# Antibody Fv substitutions against a DNA ligase adenylation domain protein

The target is an NAD-dependent DNA ligase adenylation domain-containing protein from Gammaproteobacteria.

Target sequence: MPNDAGSPVELIRRRRAQMLIHSYLYYWMGVTIVSDHQWQDWANELRDLQQQHPAPVGFYDEEFKDWTGDTGMHLPRDPWVMSKAQYIQRLFEMRN

Starting Fv, with heavy (HC) and light (LC) chains each numbered sequentially: VH: QITLKESGPTLVKPTQTLTLTCTFSGFSLSTDDARVSWIRQPPGKALEWLASINVADVKFYNPSLKSRLTVTKDTSKNQVVLTMTNMDPVDTATYYCARRKRTPIDYWGQGTLVTVSS VL: DIQMTQSPSSLSTSVGDRVTITCRASQDVSDILAWYQQKPGKAPKLLIYDATPLQSGVASRFSGSGSGTDFTFTISSLQPEDVATYFCQQYWVAHLTFGQGTKLEIK

A model of the two together, with the target as the first chain:
Amino acid sequence: MPNDAGSPVELIRRRRAQMLIHSYLYYWMGVTIVSDHQWQDWANELRDLQQQHPAPVGFYDEEFKDWTGDTGMHLPRDPWVMSKAQYIQRLFEMRN
Amino acid sequence: QITLKESGPTLVKPTQTLTLTCTFSGFSLSTDDARVSWIRQPPGKALEWLASINVADVKFYNPSLKSRLTVTKDTSKNQVVLTMTNMDPVDTATYYCARRKRTPIDYWGQGTLVTVSS
Amino acid sequence: DIQMTQSPSSLSTSVGDRVTITCRASQDVSDILAWYQQKPGKAPKLLIYDATPLQSGVASRFSGSGSGTDFTFTISSLQPEDVATYFCQQYWVAHLTFGQGTKLEIK
Repeated sequence: MPNDAGSPVELIRRRRAQMLIHSYLYYWMGVTIVSDHQWQDWANELRDLQQQHPAPVGFYDEEFKDWTGDTGMHLPRDPWVMSKAQYIQRLFEMRN
Repeated sequence: QITLKESGPTLVKPTQTLTLTCTFSGFSLSTDDARVSWIRQPPGKALEWLASINVADVKFYNPSLKSRLTVTKDTSKNQVVLTMTNMDPVDTATYYCARRKRTPIDYWGQGTLVTVSS
Repeated sequence: DIQMTQSPSSLSTSVGDRVTITCRASQDVSDILAWYQQKPGKAPKLLIYDATPLQSGVASRFSGSGSGTDFTFTISSLQPEDVATYFCQQYWVAHLTFGQGTKLEIK
């Protein structure tokens, strides 16, 4: 089994979380905490990682099954995503 | 290939309601990751954002004008409609509709001048 | 809201000169900043997004730099067709705000 530190499985989970959180921020809160370039880099990396490592990772597997990296507009808005997005926005507001 | 065009009255009287329509082509506000925004520019002055609507029908309004603004879309017609109530001569401006994805606004309509006077 | 302040408000210079325009945000907007060119009677044209990258089809003499609150727009060698008003704009939050503009003229 791959190690969690820097493993493809861990990186896939991290990139999925980033797509979920920043898509909610962008579409539903109107906030852009990361640039388009950074978002697109994460999105493309996730696409490439999932092609190399197609096995389930136990974290939003169905929602990212057909991930192309084009858009996050279809990603879910469940309580976890909403709570994390609001928390991340609050952290960035405190730093200003 | 992407175009937007504003239509509506060019002259309104004070207190009247302004209704502007943005007709666009080259993208879909039912399937494409986009946001259509209304922005105005009084003669010789800075641009002022009014309202936006995205593919998910989420609406954003300038807080200082929110009580006067309504934005809606009709995706079957590729149209976005802005309604602004209680028009005043200070609202005289060129009104633009514009498209944005994650980047800033990349396509603008030609604009329509709306004059508010008696 | 986030206020955007440009300097200078107007500038008159010669073809071939380097032009520098600054923009200051009232709070940190990271690199979520754009620069537009607007010619009289026309809609604005996007030149630069995310503070630095050029929009497709934009001449390489245009450049942008900065992050946080202080941003700079540069034309390395002014051309006659660059006579216009230039605006910065933040899109960090849904309430988009624009700089008041810098009117650029040729002597």

Every structure and effect reported here comes from a computed prediction of the interface, not from measurement.

## 1. LC p.Asp50His

What LC p.Asp50His does to predicted binding is weaken it. In CDR-L2, Asp50 rests against target Ser35 and hydrogen-bonds to the backbone of target Asp36, despite their like charges. The mutant cannot be placed reliably on the target. The bulkier imidazole may be a poor replacement for a compact hydrogen-bond acceptor, and the start remains the running best.

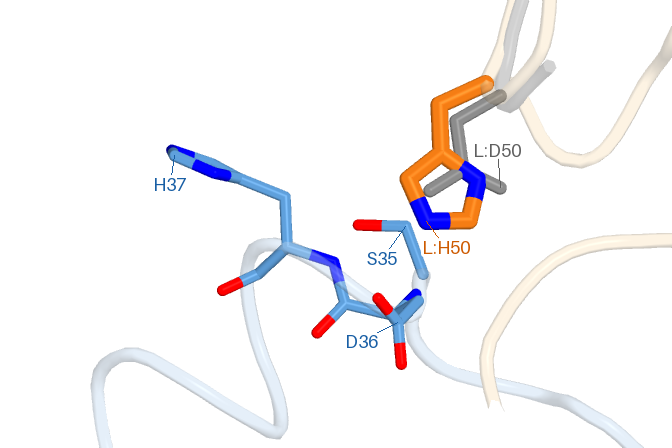
LC p.Asp50His is overlaid on the earlier pose, with the old side chain gray, the new one orange, and target Ser35, Asp36 and His37 blue. Here and below, any dashes link polar atoms that lie close in one sampled model; only those that persist from model to model count as bonds in the text.

## 2. LC p.Asp28Ser

The predicted effect of LC p.Asp28Ser on binding is neutral. This CDR-L1 position only grazes target Asn96 with either side chain, so its charge seems to matter little in this pose. Asp28 stays.

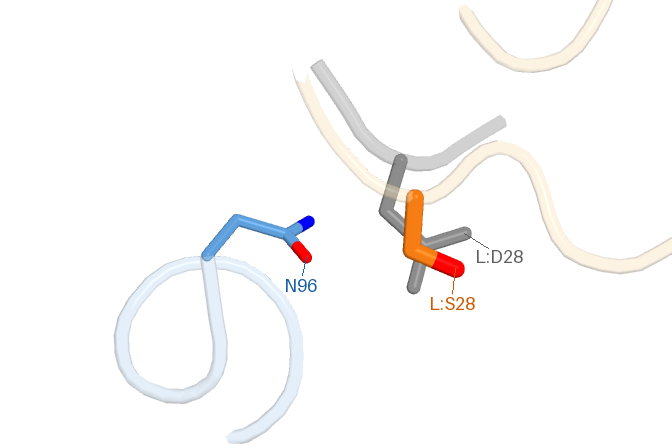
LC p.Asp28Ser is shown beside target Asn96.

## 3. HC p.Arg102Tyr

HC p.Arg102Tyr appears to impair modelled binding. Arg102, in CDR-H3, lies against target Tyr26, Asp36 and Trp39, and its backbone hydrogen-bonds to that tyrosine. The mutant yields no dependable pose and is set aside. A flexible, positive side chain plausibly suits this mixed aromatic and acidic surface better than a rigid, neutral ring.

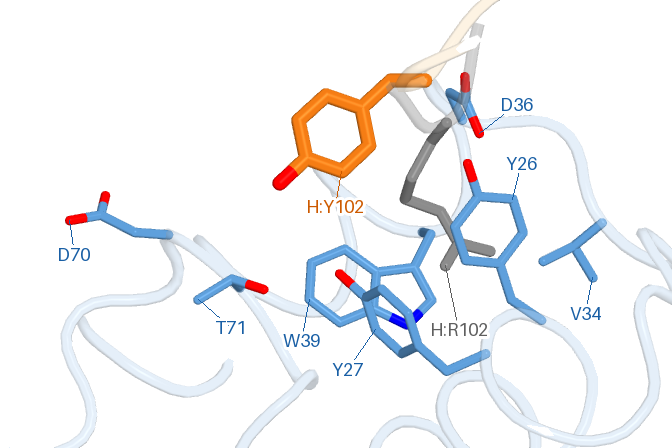
HC p.Arg102Tyr is shown among target residues including Tyr26, Asp36 and Trp39.

## 4. LC p.Ile32Gln

Computationally, the binder carrying LC p.Ile32Gln binds less favorably than the running best. Ile32 in CDR-L1 sits against target Thr32 and Ser35. The mutant's placement is uncertain, but the branched hydrocarbon may supply a fit that a flexible amide cannot, even beside polar residues. Ile32 is retained.

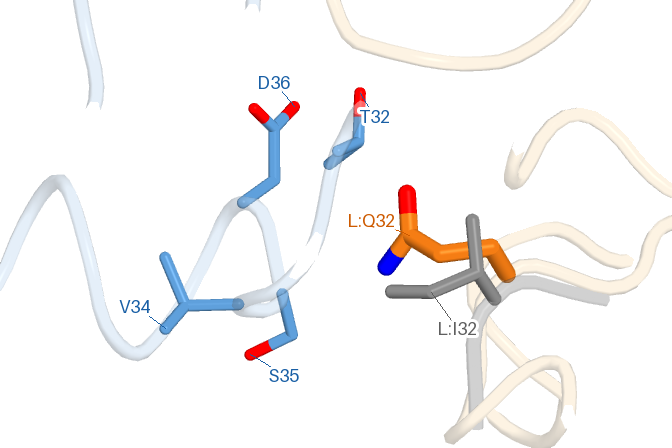
LC p.Ile32Gln is shown with target Thr32, Val34, Ser35 and Asp36.

## 5. HC p.Ala56Phe

Against the target, the HC p.Ala56Phe mutant is predicted to perform better than the running best. Ala56 in CDR-H2 reaches only target Trp28, whereas phenylalanine spans target Tyr27, Trp28 and Met73. Elsewhere, HC Arg102 gains a hydrogen bond to the backbone of target Val34. The ring probably helps by covering aromatic and sulfur-containing side chains that a methyl group leaves exposed. This mutant becomes the running best.

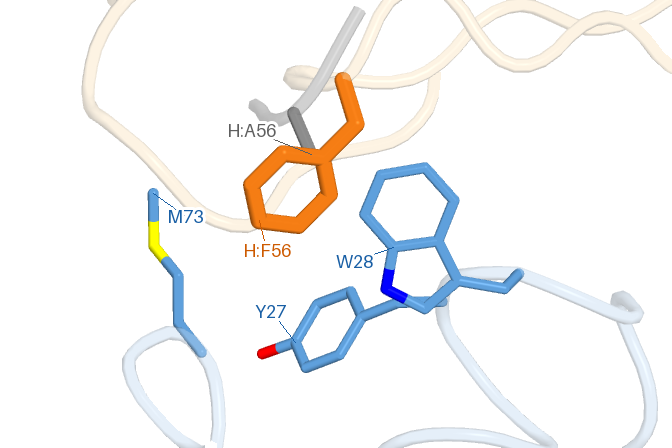
HC p.Ala56Phe is shown with target Tyr27, Trp28 and Met73.

## 6. HC p.Lys101Asn

With HC p.Lys101Asn, the binder is predicted to hold the target about as tightly. This CDR-H3 residue bonds to target Tyr26 through its own backbone, which asparagine can do equally well. Neighboring HC Arg102 trades its hydrogen bond to target Val34 for bonds to target Gln40 and the Asp70 backbone, with no evident net benefit. Lys101 stays.

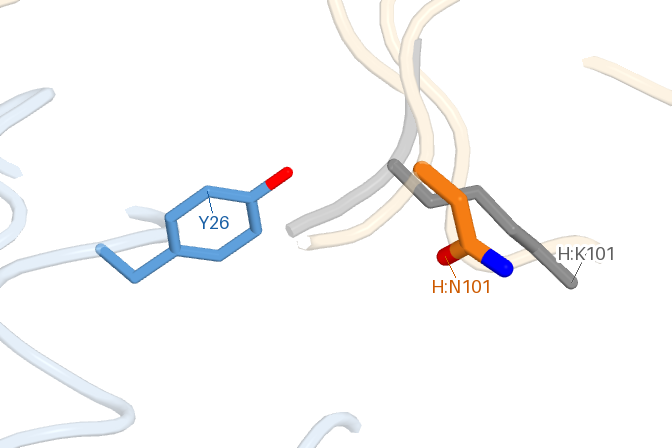
HC p.Lys101Asn is shown beside target Tyr26.

## 7. HC p.Phe60Leu

HC p.Phe60Leu weakens predicted binding. Phe60 in CDR-H2 covers target Met29 and Gly30, which leucine only brushes. HC Asp33 also loses its hydrogen bond to target Thr71, and HC Arg35 its packing against target Tyr26. The close approach of like charges between LC Asp50 and target Asp36 disappears, without rescuing the mutant. Hydrophobicity alone seems insufficient without the ring's reach and flat face, so Phe60 is kept.

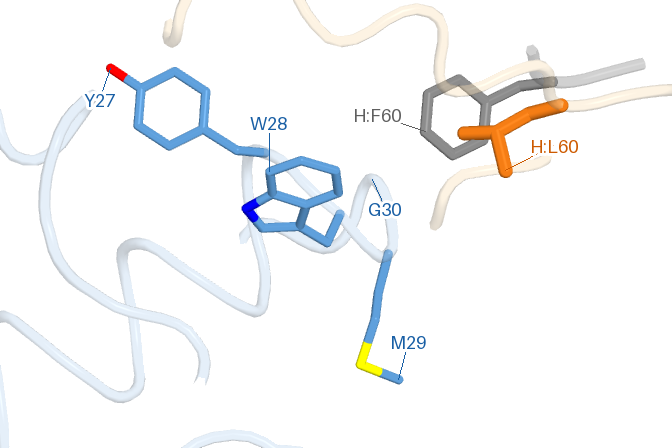
HC p.Phe60Leu is shown with target Tyr27, Trp28, Met29 and Gly30.

## 8. LC p.Asp50Gln

The computed effect of LC p.Asp50Gln on binding is negative. In the running best, Asp50 contacts target Ser35 and His37, and hydrogen-bonds to the target's Asp36 and His37 backbone and His37 side chain. Glutamine touches and bonds to Ser35 alone. Target Val34 also loses its bond to HC Arg102 and its packing with LC Ile32. The carboxylate's hydrogen bonds apparently outweigh its repulsion from target Asp36, and Asp50 stays.

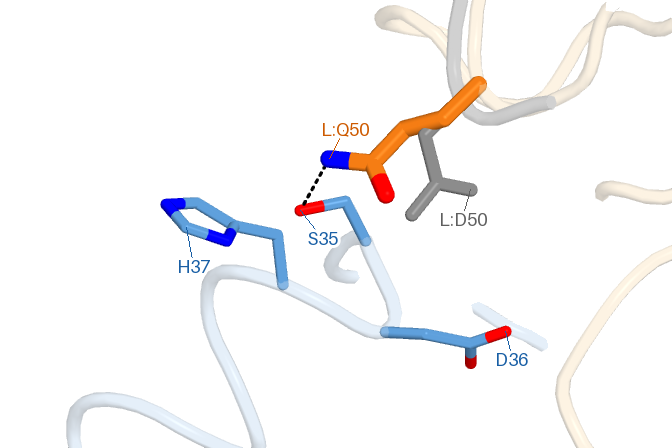
LC p.Asp50Gln is shown with target Ser35, Asp36 and His37.

## 9. LC p.Asp50His

LC p.Asp50His, now made alongside HC Phe56, appears to impair modelled binding severely. Aspartate engages target Ser35 through His37, while the histidine mutant again has no trustworthy pose. The added heavy-chain packing does not seem to make that polar anchor dispensable. The running best is unchanged.

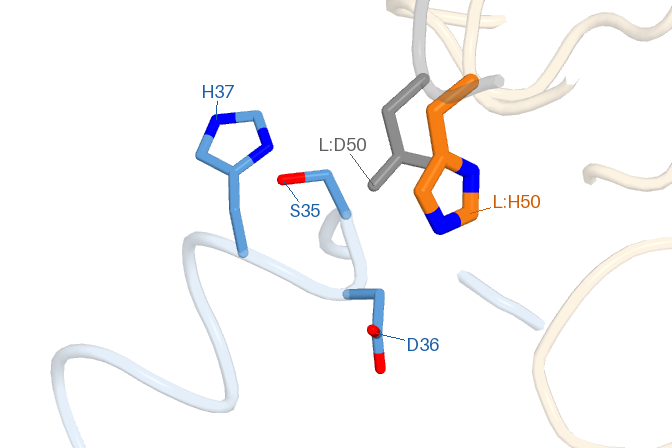
LC p.Asp50His is shown near target Ser35, Asp36 and His37.

## 10. LC p.Asp50Thr

Computationally, the binder carrying LC p.Asp50Thr binds unfavorably compared with the running best. Threonine still touches target Ser35 but makes none of aspartate's bonds to target Asp36 and His37. The same target Val34 contacts vanish as with glutamine. Since a small polar residue also falls short, the carboxylate itself probably matters, and it is retained.

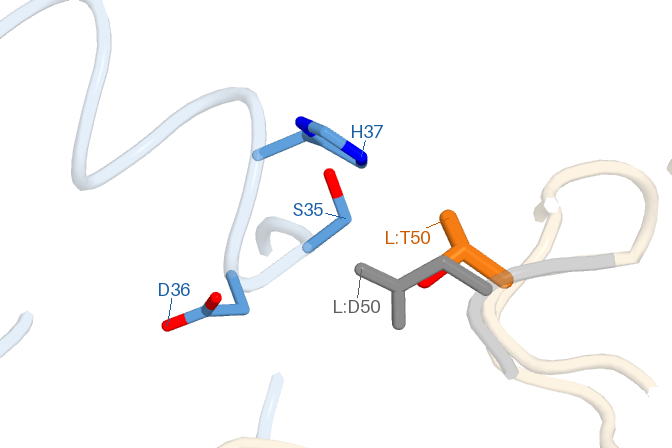
LC p.Asp50Thr is shown with target Ser35, Asp36 and His37.

## 11. LC p.Val93Tyr

The LC p.Val93Tyr mutant is predicted to outperform the running best. Val93 in CDR-L3 scarcely reaches target Gly30, while tyrosine settles against target Val31. The larger side chain likely turns a marginal contact into useful nonpolar packing. Tyr93 is carried forward with HC Phe56.

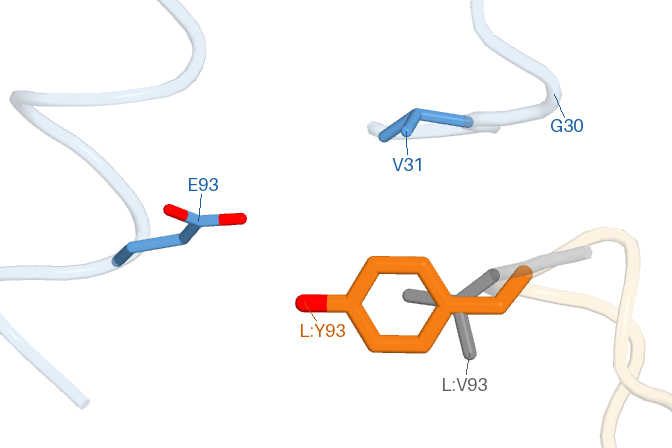
LC p.Val93Tyr is shown with target Gly30, Val31 and Glu93.

## 12. HC p.Phe56Asp and HC p.Thr103Glu

With HC p.Phe56Asp and HC p.Thr103Glu, the binder is expected to bind far less tightly. Beforehand, Phe56 covers target Tyr27, Trp28 and Met73, and Thr103 in CDR-H3 touches target Asp36. The double mutant cannot be positioned with confidence. One substitution puts charge against a hydrophobic patch and the other puts an acid beside an acid, so either or both could be responsible. Neither is kept.

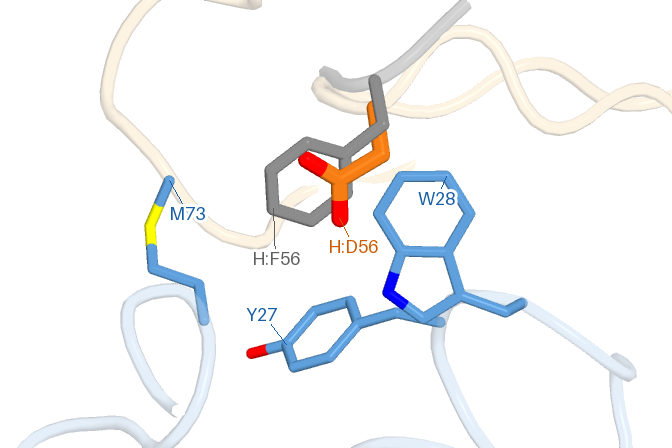
HC p.Phe56Asp is overlaid on the earlier pose with target Tyr27, Trp28 and Met73.

## 13. LC p.Pro53Ser and LC p.Trp92Ala

What LC p.Pro53Ser and LC p.Trp92Ala together do to predicted binding is strengthen it. Pro53 in CDR-L2 skims target His37, and serine makes no lasting contact. In CDR-L3, alanine gives up tryptophan's packing against target Thr32, Ile33 and Phe92 but preserves the backbone-to-backbone hydrogen bond with that threonine.

LC Tyr93 now reaches target Phe92 and Glu93, and HC Arg102 gains a backbone bond to target Tyr26. Against that, HC Asp33 loses its bond to target Thr71, LC Asp31 its bond to target Ser35, and HC Arg35 its packing with target Tyr26. Removing the indole may make room for LC Tyr93, but neither substitution is tested alone. Both enter the running best.

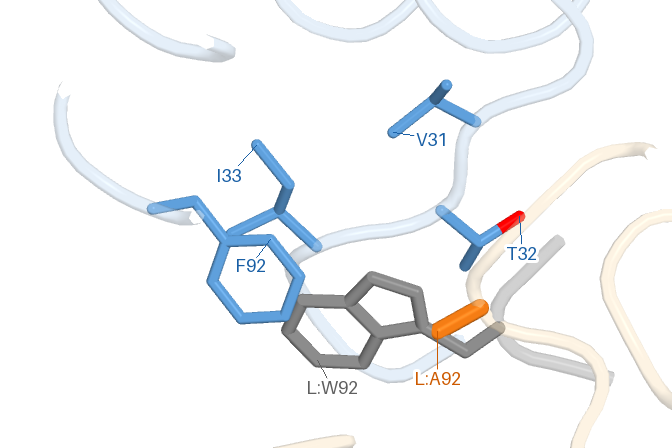
LC p.Trp92Ala is shown with target Val31, Thr32, Ile33 and Phe92.

## 14. HC p.Arg102Phe

The effect of HC p.Arg102Phe on modelled binding is negative. Phenylalanine keeps the backbone bond to target Tyr26 and still lies against target Tyr26 and Asp36, but lacks arginine's contact with target Trp39 and bond to target Val34. HC Thr103 also leaves target Asp36, although HC Arg100 gains a bond to target Thr32. As with tyrosine, a ring seems unable to replace arginine's reach and charge. Arg102 stays.

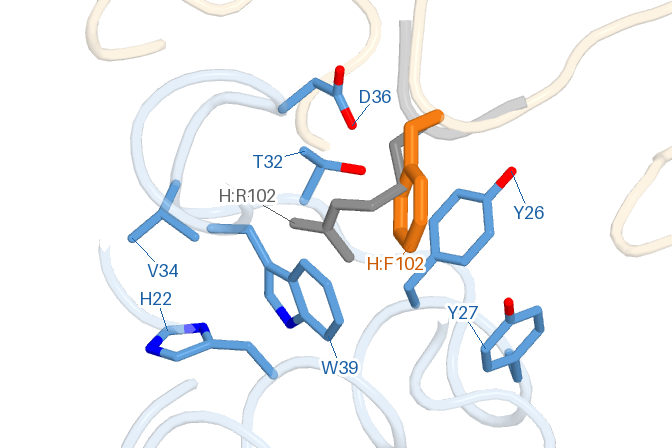
HC p.Arg102Phe is shown among target residues including Tyr26, Val34, Asp36 and Trp39.

## 15. HC p.Asp33Ile

HC p.Asp33Ile appears to impair predicted binding greatly. Asp33 in CDR-H1 both touches and hydrogen-bonds to target Tyr27. Isoleucine contacts target Tyr27 and Met73 but cannot form that bond. HC Arg102 loses its backbone bond to target Tyr26, while HC Arg100 gains a bond to target Thr32. Extra nonpolar contact seems a poor exchange for the tyrosine's polar partner, and Asp33 remains.

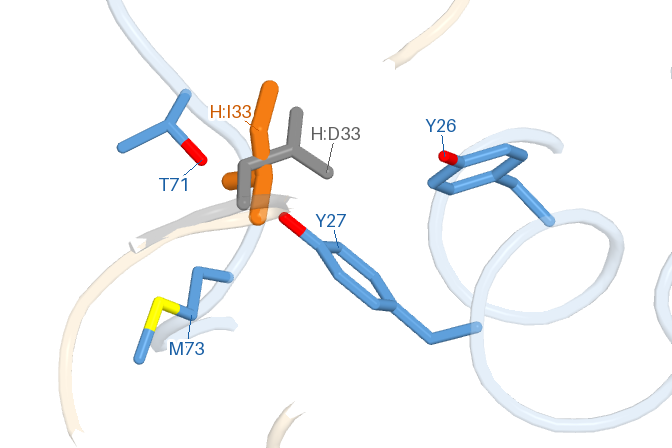
HC p.Asp33Ile is shown with target Tyr26, Tyr27, Thr71 and Met73.

## 16. HC p.Pro104Lys

Against the target, the HC p.Pro104Lys mutant is predicted to perform better than the running best. Neither residue at this CDR-H3 position touches the target consistently, so direct contacts do not explain the gain. Hydrogen bonds form from HC Arg100 to target Thr32 and from HC Arg102 to target Gln40. Target Tyr26 regains packing with HC Arg35 but loses packing with HC Arg102 and its bond to the HC Lys101 backbone. Releasing proline's backbone constraint may let the loop resettle. Lys104 is kept.

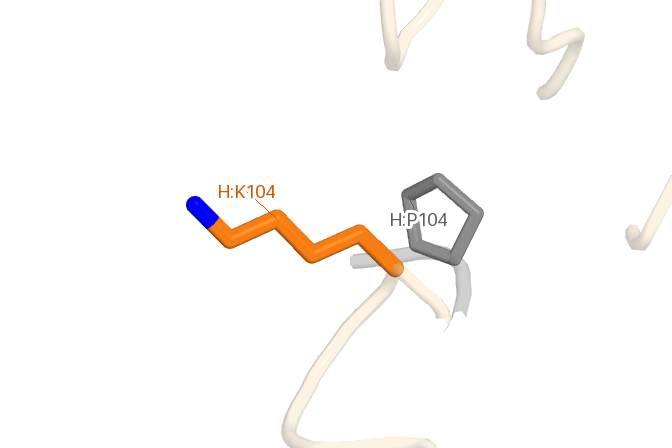
HC p.Pro104Lys is shown with no target residue close enough to draw.

## The resulting design and what the target favors

Mutant 16 is the overall best, combining HC p.Ala56Phe and p.Pro104Lys with LC p.Pro53Ser, p.Trp92Ala and p.Val93Tyr. Its predicted binding is far better than the start's, and its interface is modelled with confidence.

Final sequence: VH: QITLKESGPTLVKPTQTLTLTCTFSGFSLSTDDARVSWIRQPPGKALEWLASINVFDVKFYNPSLKSRLTVTKDTSKNQVVLTMTNMDPVDTATYYCARRKRTKIDYWGQGTLVTVSS VL: DIQMTQSPSSLSTSVGDRVTITCRASQDVSDILAWYQQKPGKAPKLLIYDATSLQSGVASRFSGSGSGTDFTFTISSLQPEDVATYFCQQYAYAHLTFGQGTKLEIK

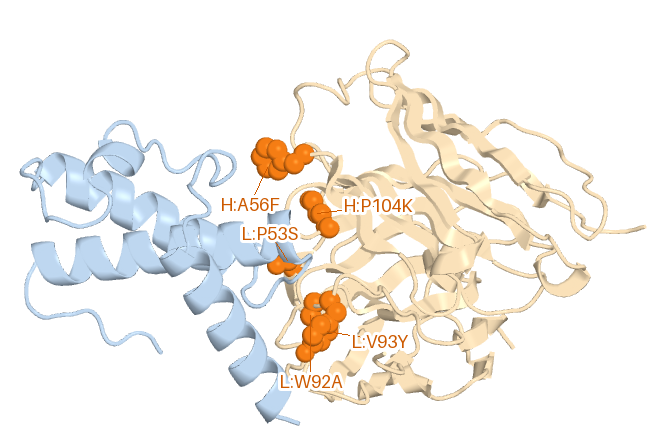
The whole final complex is shown with the target pale blue, the binder pale orange, and side chains that differ from the start as orange spheres.

The predictions favor aromatic side chains over the target's nonpolar patches: HC Phe56 on target Tyr27, Trp28 and Met73, HC Phe60 on target Trp28 through Gly30, and LC Tyr93 by target Phe92. Bulk is not needed everywhere, since alanines at LC 92 and 94 suffice for backbone pairing with target Thr32 and Gly30.

They also favor specific polar anchors: aspartate at HC 33 for target Tyr27, aspartate at LC 50 for the target Asp36 backbone, and arginine at HC 102, which forms a salt bridge with target Asp36 in the final model. Isoleucine is preferred to glutamine at LC 32, and lysine to proline at HC 104.

The predictions argue against replacing either anchoring aspartate, putting tyrosine or phenylalanine at HC 102, shrinking HC Phe60 to leucine, or introducing acids together at HC 56 and 103.